The target is dUTP diphosphatase from unclassified viruses.

Target sequence: MSQFETVKFKKLHDDAIIPARATEQSAGYDLYALQDTVVTGGEGSVIVPTGIAVQLLKGTYGRIAMRSGLSVKEHLAVSAGVIDLDYENKPLGVVTFCTKNGHSYLIKKGEKFAQLVPERVCYAKAEEVTEMIPRYGEHAGYGSTGKA

Starting binder sequence: MKKEPKYYSVSIEIDISKLSDEEIKKKAEELIEKFKEKYGIDASDFLDSAVKNFKKTKKFMKNNPDKSVKPHPFLFLVDEDGNITYANARLKR

Here is the predicted structure of the unmutated complex.
Amino acid sequence: MSQFETVKFKKLHDDAIIPARATEQSAGYDLYALQDTVVTGGEGSVIVPTGIAVQLLKGTYGRIAMRSGLSVKEHLAVSAGVIDLDYENKPLGVVTFCTKNGHSYLIKKGEKFAQLVPERVCYAKAEEVTEMIPRYGEHAGYGSTGKA
Amino acid sequence: MKKEPKYYSVSIEIDISKLSDEEIKKKAEELIEKFKEKYGIDASDFLDSAVKNFKKTKKFMKNNPDKSVKPHPFLFLVDEDGNITYANARLKR
Repeated sequence: MSQFETVKFKKLHDDAIIPARATEQSAGYDLYALQDTVVTGGEGSVIVPTGIAVQLLKGTYGRIAMRSGLSVKEHLAVSAGVIDLDYENKPLGVVTFCTKNGHSYLIKKGEKFAQLVPERVCYAKAEEVTEMIPRYGEHAGYGSTGKA
Repeated sequence: MKKEPKYYSVSIEIDISKLSDEEIKKKAEELIEKFKEKYGIDASDFLDSAVKNFKKTKKFMKNNPDKSVKPHPFLFLVDEDGNITYANARLKR
């Protein structure tokens, strides 16, 4: 039922705002701050709560990204920011820091400050091997053209 | 039976920019007590984190007098056993 599957959001707090895309072609869902949060450069990361949980589609994970305007103008960035598919019914927090020492920015309650971008991902199991067998045959690359 | 993740919060609306460090500590203690009264949850282990966040907010407001900042509510995730596993100020405490 892939055409009826949707990304689902749940409020975990009455003041939370449900994420939404700004346009149909927007890559991410806008994330809203649940409370006023001050981010100061040189003081490490803070977690900005959103008050929501997400259920992503199979075959995807969620990447949290800072809004470009806040990155450029206020020097904000996201640390970590990988939301695993099985991270459900748990609060989304955005680990945020400021890259410019001494600079501070107030993220207001209800401000769009970040975005959640669902991205396709391969869930292949990892396998340890003792040798790596080429698939594309021997290249005439470094082995035959390098300094040796 | 089944416990869902929940946030619990208390907020205040005061101008903390002129409070002394001792007054900030008293306000954090009052919020923790109000939180216990309202929700039955003991958040006293998070006092130092709340004081630190209030002091950080005070510094910001002094440097930005045209801005208004509400002190942070305490946000907690209560696990299936009734333990506090998340707070607004720090995840580890």

Every structure and binding effect described here is a computational prediction, not a measurement.

What K59E+H72Q+L75N does to predicted binding is weaken it, so the starting design remains the running best. Binder L75 originally packs against target L34, Q35 and P49, while binder H72 hydrogen-bonds to the backbone of target D36. Polar asparagine may suit that packing site poorly, and glutamate at 59 could repel target E43 nearby. The mutant has no reliable modeled pose, so these remain inferences.

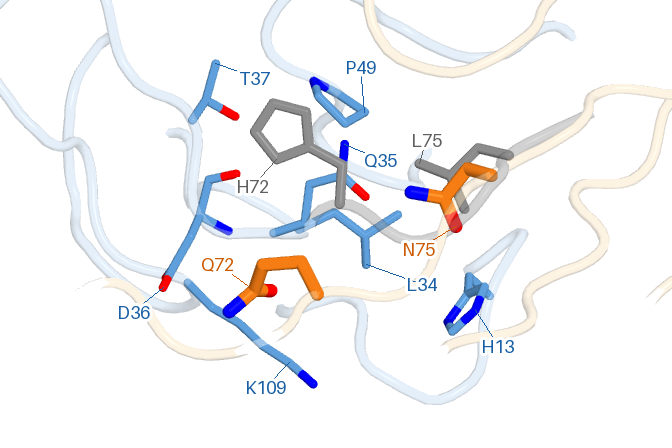
H72Q and L75N overlaid on the earlier pose near target L34, Q35, D36 and P49, with old side chains gray, new ones orange and target residues blue. Each close-up shows one of several predicted models, with close polar atoms joined by dashes; the text follows the consensus of the predictions, so the two can differ.

The modeling suggests that E4W+Y7L+V69K, versus the running best, loosens binding. Tryptophan cannot reproduce the salt bridge from binder E4 to target K10. Leucine lacks the broad ring that binder Y7 lays against target H13, L34, G51 and P91, and lysine puts a charge where binder V69 meets target L106. Any of these could contribute, and the mutant's placement is uncertain.

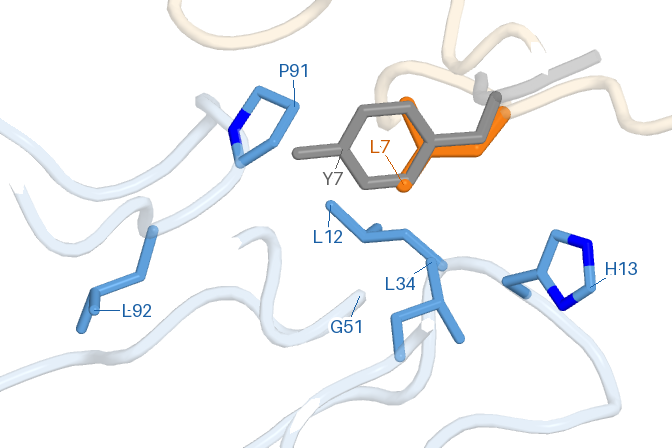
Y7L beside target H13, L34, G51 and P91.

The sequence containing Y7H+F60D is predicted to bind much more loosely. Binder F60, on the second helix, rests on target V38, S104, Y105 and L106. Aspartate offers little nonpolar surface and is costly to shield from water, while histidine shrinks the ring at binder position 7. Both packing sites plausibly suffer, although no dependable pose emerges to show how.

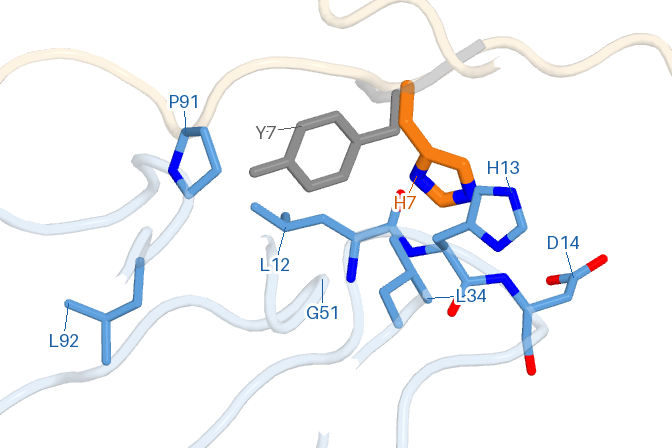
Y7H overlaid on the earlier pose near target H13, L34, G51 and P91.

K56F+L75K+Y86W renders the binder far less potent in the prediction. Phenylalanine has no side-chain donor to replace the hydrogen bond from binder K56 to the backbone of target V38. Lysine brings charge to the packing site of binder L75, and tryptophan enlarges binder Y86, which only grazes target I47. With the mutant's pose unresolved, these possible costs cannot be separated.

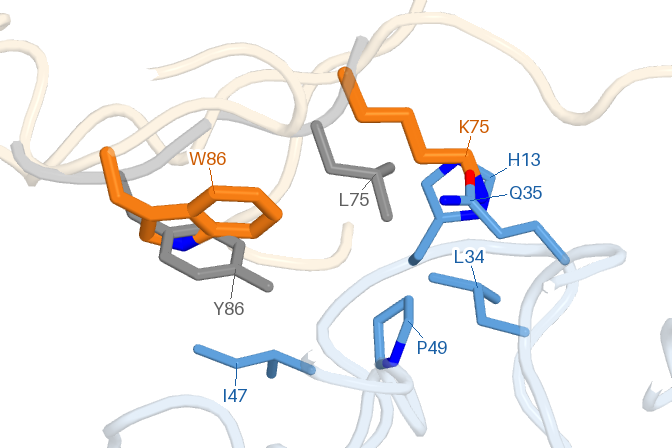
L75K and Y86W overlaid on the earlier pose near target L34, Q35, I47 and P49.

F60M+K70R+L77W weakens predicted binding. Methionine keeps binder position 60 hydrophobic but gives up its flat ring, and tryptophan may be too bulky where binder L77 meets target P91. Binder K70 bonds to target D36 through its backbone, which arginine could do in principle. The model cannot place this mutant with confidence.

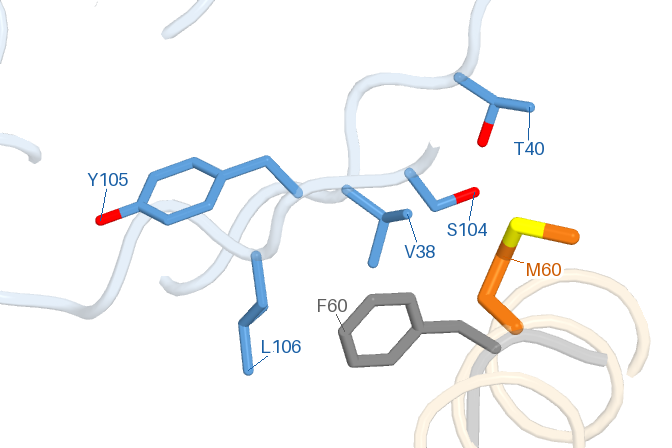
F60M beside target V38, S104, Y105 and L106.

The modeled complex suggests that T57M+S68K+F74I tightens binding, and this mutant becomes the running best. Binder M57 and I74 lightly touch the target where their predecessors had no stable contact, M57 at D36 and V38, and I74 at Q35. However, binder position 68 loses its backbone hydrogen bond to target K108, and binder P73 stops packing on target Q35. These contacts do not clearly explain the gain.

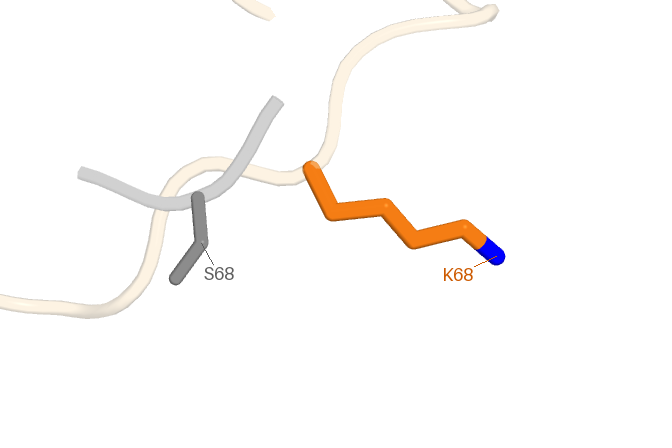
S68K, with no target residue close enough to be drawn.

The sequence containing K70R+P73N+L75K is expected to bind much more loosely. In the running best, binder K70 only brushes target D36, and binder P73 and L75 make no persistent contact, so lost contacts explain little. Removing a rigid proline and a hydrophobic leucine might unsettle the binder's second strand, but there is no trustworthy pose to check.

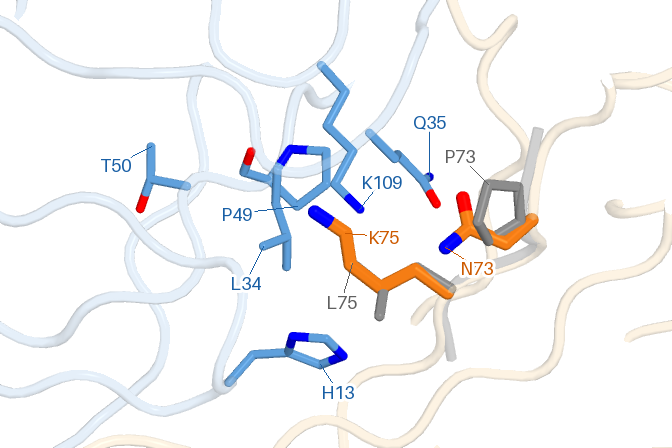
L75K and P73N overlaid on the earlier pose near target L34, Q35, P49 and K109.

E33K+H72L+P73E makes the binder more potent in the prediction, and all three substitutions carry forward. Binder E73 forms a hydrogen bond with target Q35 and a salt bridge with target K109, where proline made no lasting contact. Binder L72 gives up histidine's faint touch on target D36, and binder position 33 stays off the interface.

Elsewhere, binder K56 gains packing on target V38 and takes over a salt bridge to target E43 from binder K59. Binder K68 regains the backbone bond to target K108, while binder P5 leaves target N89. The new charge pair at 73 is a plausible contributor, though it is not tested alone.

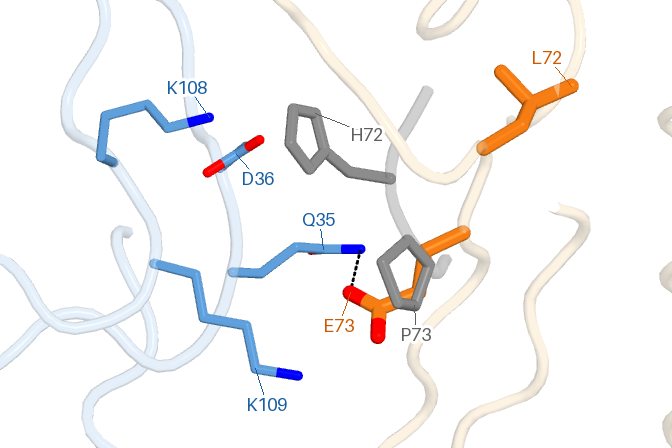
P73E and H72L near target Q35, D36, K108 and K109.

What Y7H+V69T+Y86I does to predicted binding is weaken it sharply. By now binder Y7 packs against target L12, H13, L34, P49, G51 and P91, with a backbone hydrogen bond to L12. Binder Y86 bonds to the backbone of target I47 and packs on I47 and P49. Histidine is smaller than tyrosine, isoleucine lacks both ring and hydroxyl, and threonine adds polarity where binder V69 meets target L106. No reliable pose shows which matters most.

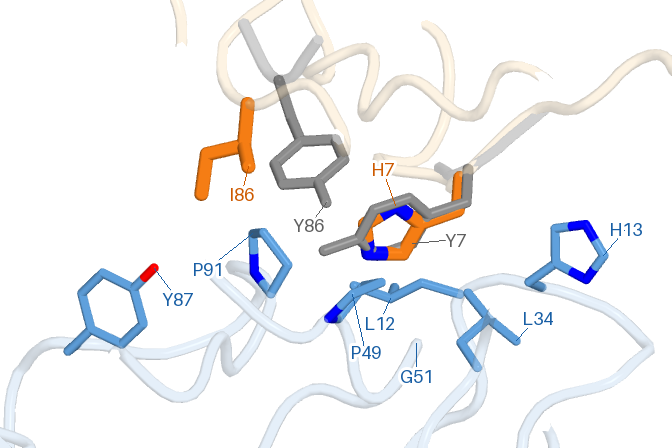
Y7H and Y86I near target L12, H13, L34, P49 and P91.

The modeled complex suggests that A89G tightens binding, making it the running best. In a binder loop, alanine only skims target V46 and I47, whereas glycine forms a backbone-to-backbone hydrogen bond with I47. This lone substitution can take the credit. Losing the methyl group probably lets the loop approach more closely or adopt the angles needed to pair with the target strand.

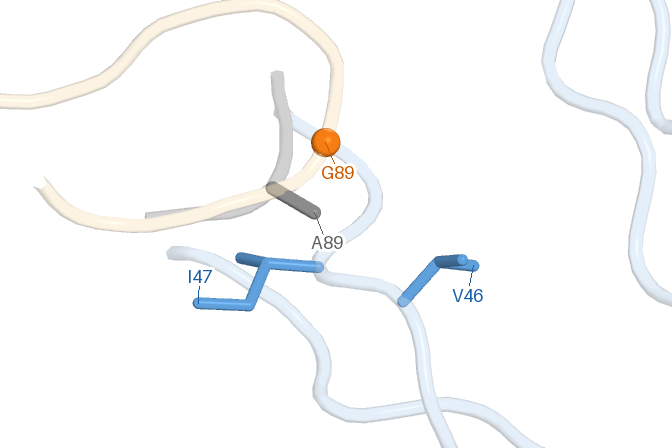
A89G beside target V46 and I47.

The sequence containing K56F is predicted to bind more loosely. Binder F56 still packs on target V38, but lysine's hydrogen bond to that residue's backbone and its salt bridge to target E43 disappear. Binder Y7 also loses its packing on target L12. Lysine seems to suit this site because its carbon chain supplies packing while its charged tip satisfies polar partners.

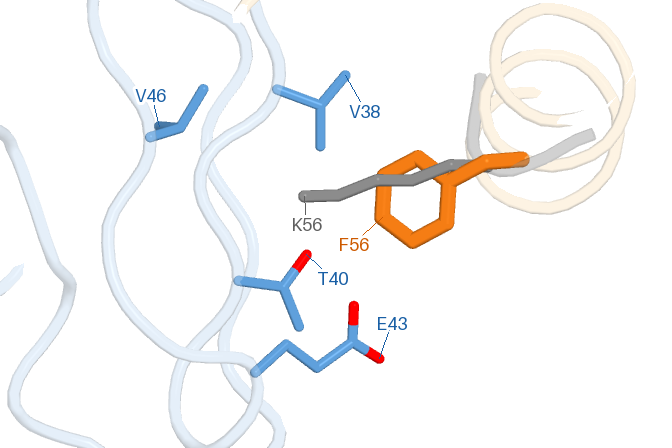
K56F near target V38 and E43.

Y7T+I74L renders the binder far less potent in the prediction, with no convincing pose. Threonine is too short to cover the surface from target L12 to P91 that binder Y7 occupies. Binder I74 has only a glancing contact with target Q35, so the lost ring is the likelier cause, although leucine could also alter the strand.

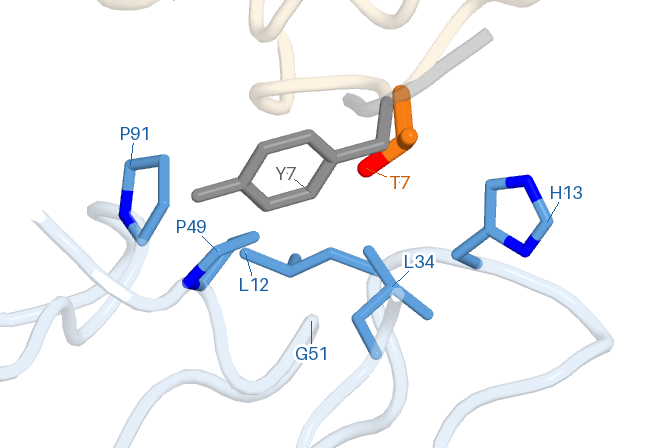
Y7T among target L12, H13, L34, P49, G51 and P91.

K67V+K68E strengthens predicted binding and joins the running best. Binder V67 lightly touches target L106 and K108, where lysine had no regular contact, and binder E68 keeps the backbone bond to K108. Removing positive charge near that target lysine may help, although no new salt bridge appears. Around target V38, binder M57 gains packing, while binder F60 loses its packing there and binder K56 its hydrogen bond.

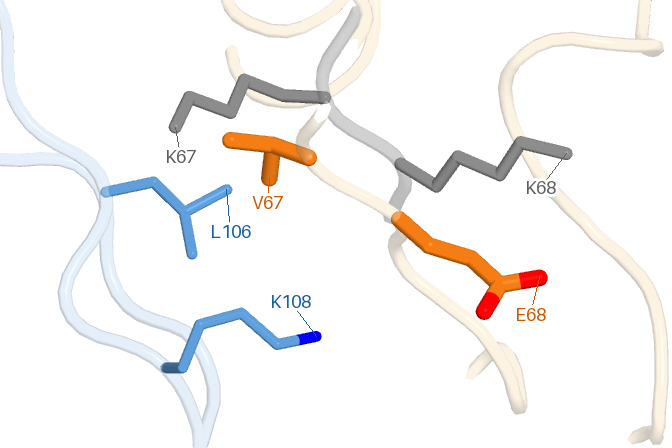
K68E and K67V near target L106 and K108.

The modeled complex suggests that F60W+L77A+Y86N greatly loosens binding, and the pose shifts. Binder W60 reaches target V38 and retains S104 and L106, but loses Y105. Binder A77 still packs on target P91, while binder N86 keeps only a faint contact with target I47, losing the hydrogen bond and the packing on P49.

Binder P5 also leaves target P91, and binder E68 loses its bond to target K108. New contacts from binder Y7, K70 and E73 to target L92, D36 and Q35, respectively, apparently fail to compensate.

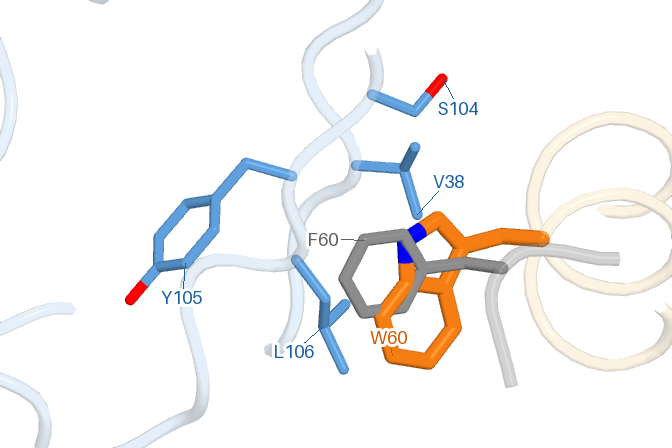
F60W beside target V38, S104, Y105 and L106.

The sequence containing E73Y+Y86Q is expected to bind more loosely. Binder Y73 packs on target Q35 and K109 and removes a like-charge approach to target D15, but sacrifices the salt bridge to K109. Binder Q86 still packs on target I47, yet loses the bond to its backbone and the contact with target P49. Either substitution could account for the decline.

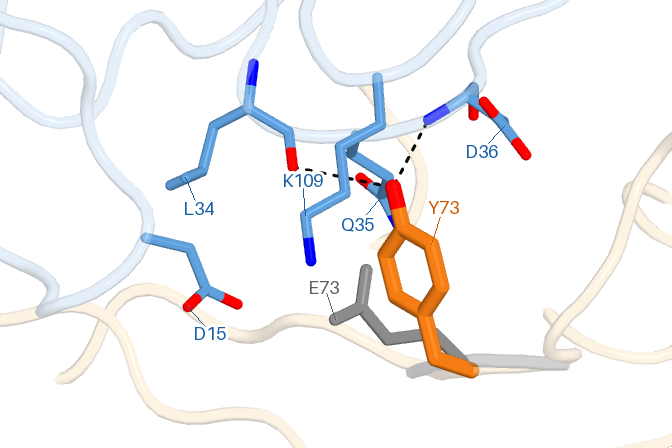
E73Y near target D15, Q35 and K109.

The best design overall carries E33K+T57M+K67V+S68E+H72L+P73E+F74I+A89G relative to the start. Its predicted binding is far better, and its interface is modeled with confidence.

Final binder sequence: MKKEPKYYSVSIEIDISKLSDEEIKKKAEELIKKFKEKYGIDASDFLDSAVKNFKKMKKFMKNNPDVEVKPLEILFLVDEDGNITYANGRLKR

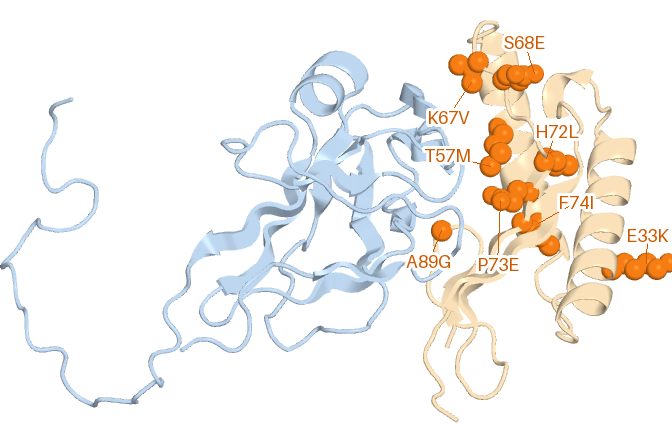
The whole final complex, with the target pale blue, the binder pale orange and side chains that differ from the start as orange spheres.

For this target, the predictions favor a binder with aromatic packing at separate sites. Binder Y7 covers target L12, H13, L34, P49, G51 and P91, binder F60 rests on target S104, Y105 and L106, and binder Y86 both packs on target I47 and bonds to its backbone. Every mutant replacing one of these fares worse, though always alongside other substitutions. Medium-sized hydrophobic side chains fill in around them: binder M57 at target V38 and L106, binder L75 at target L34 and P49, binder L77 at target P91, and binder L91 at target I47.

The favored polar contacts pair binder E4 with target K10, binder S9 with target H13, binder K56 with target E43, and binder E73 with target K109, despite nearby D15. Backbone bonds link binder E68 to target K108 and binder G89 to target I47.

The clearest evidence, from single substitutions, favors glycine over alanine at binder position 89 and lysine over phenylalanine at 56. More tentatively, the predictions argue against shrinking the aromatic side chains, swapping them for tryptophan, or putting polar or charged residues at binder positions 60 and 75.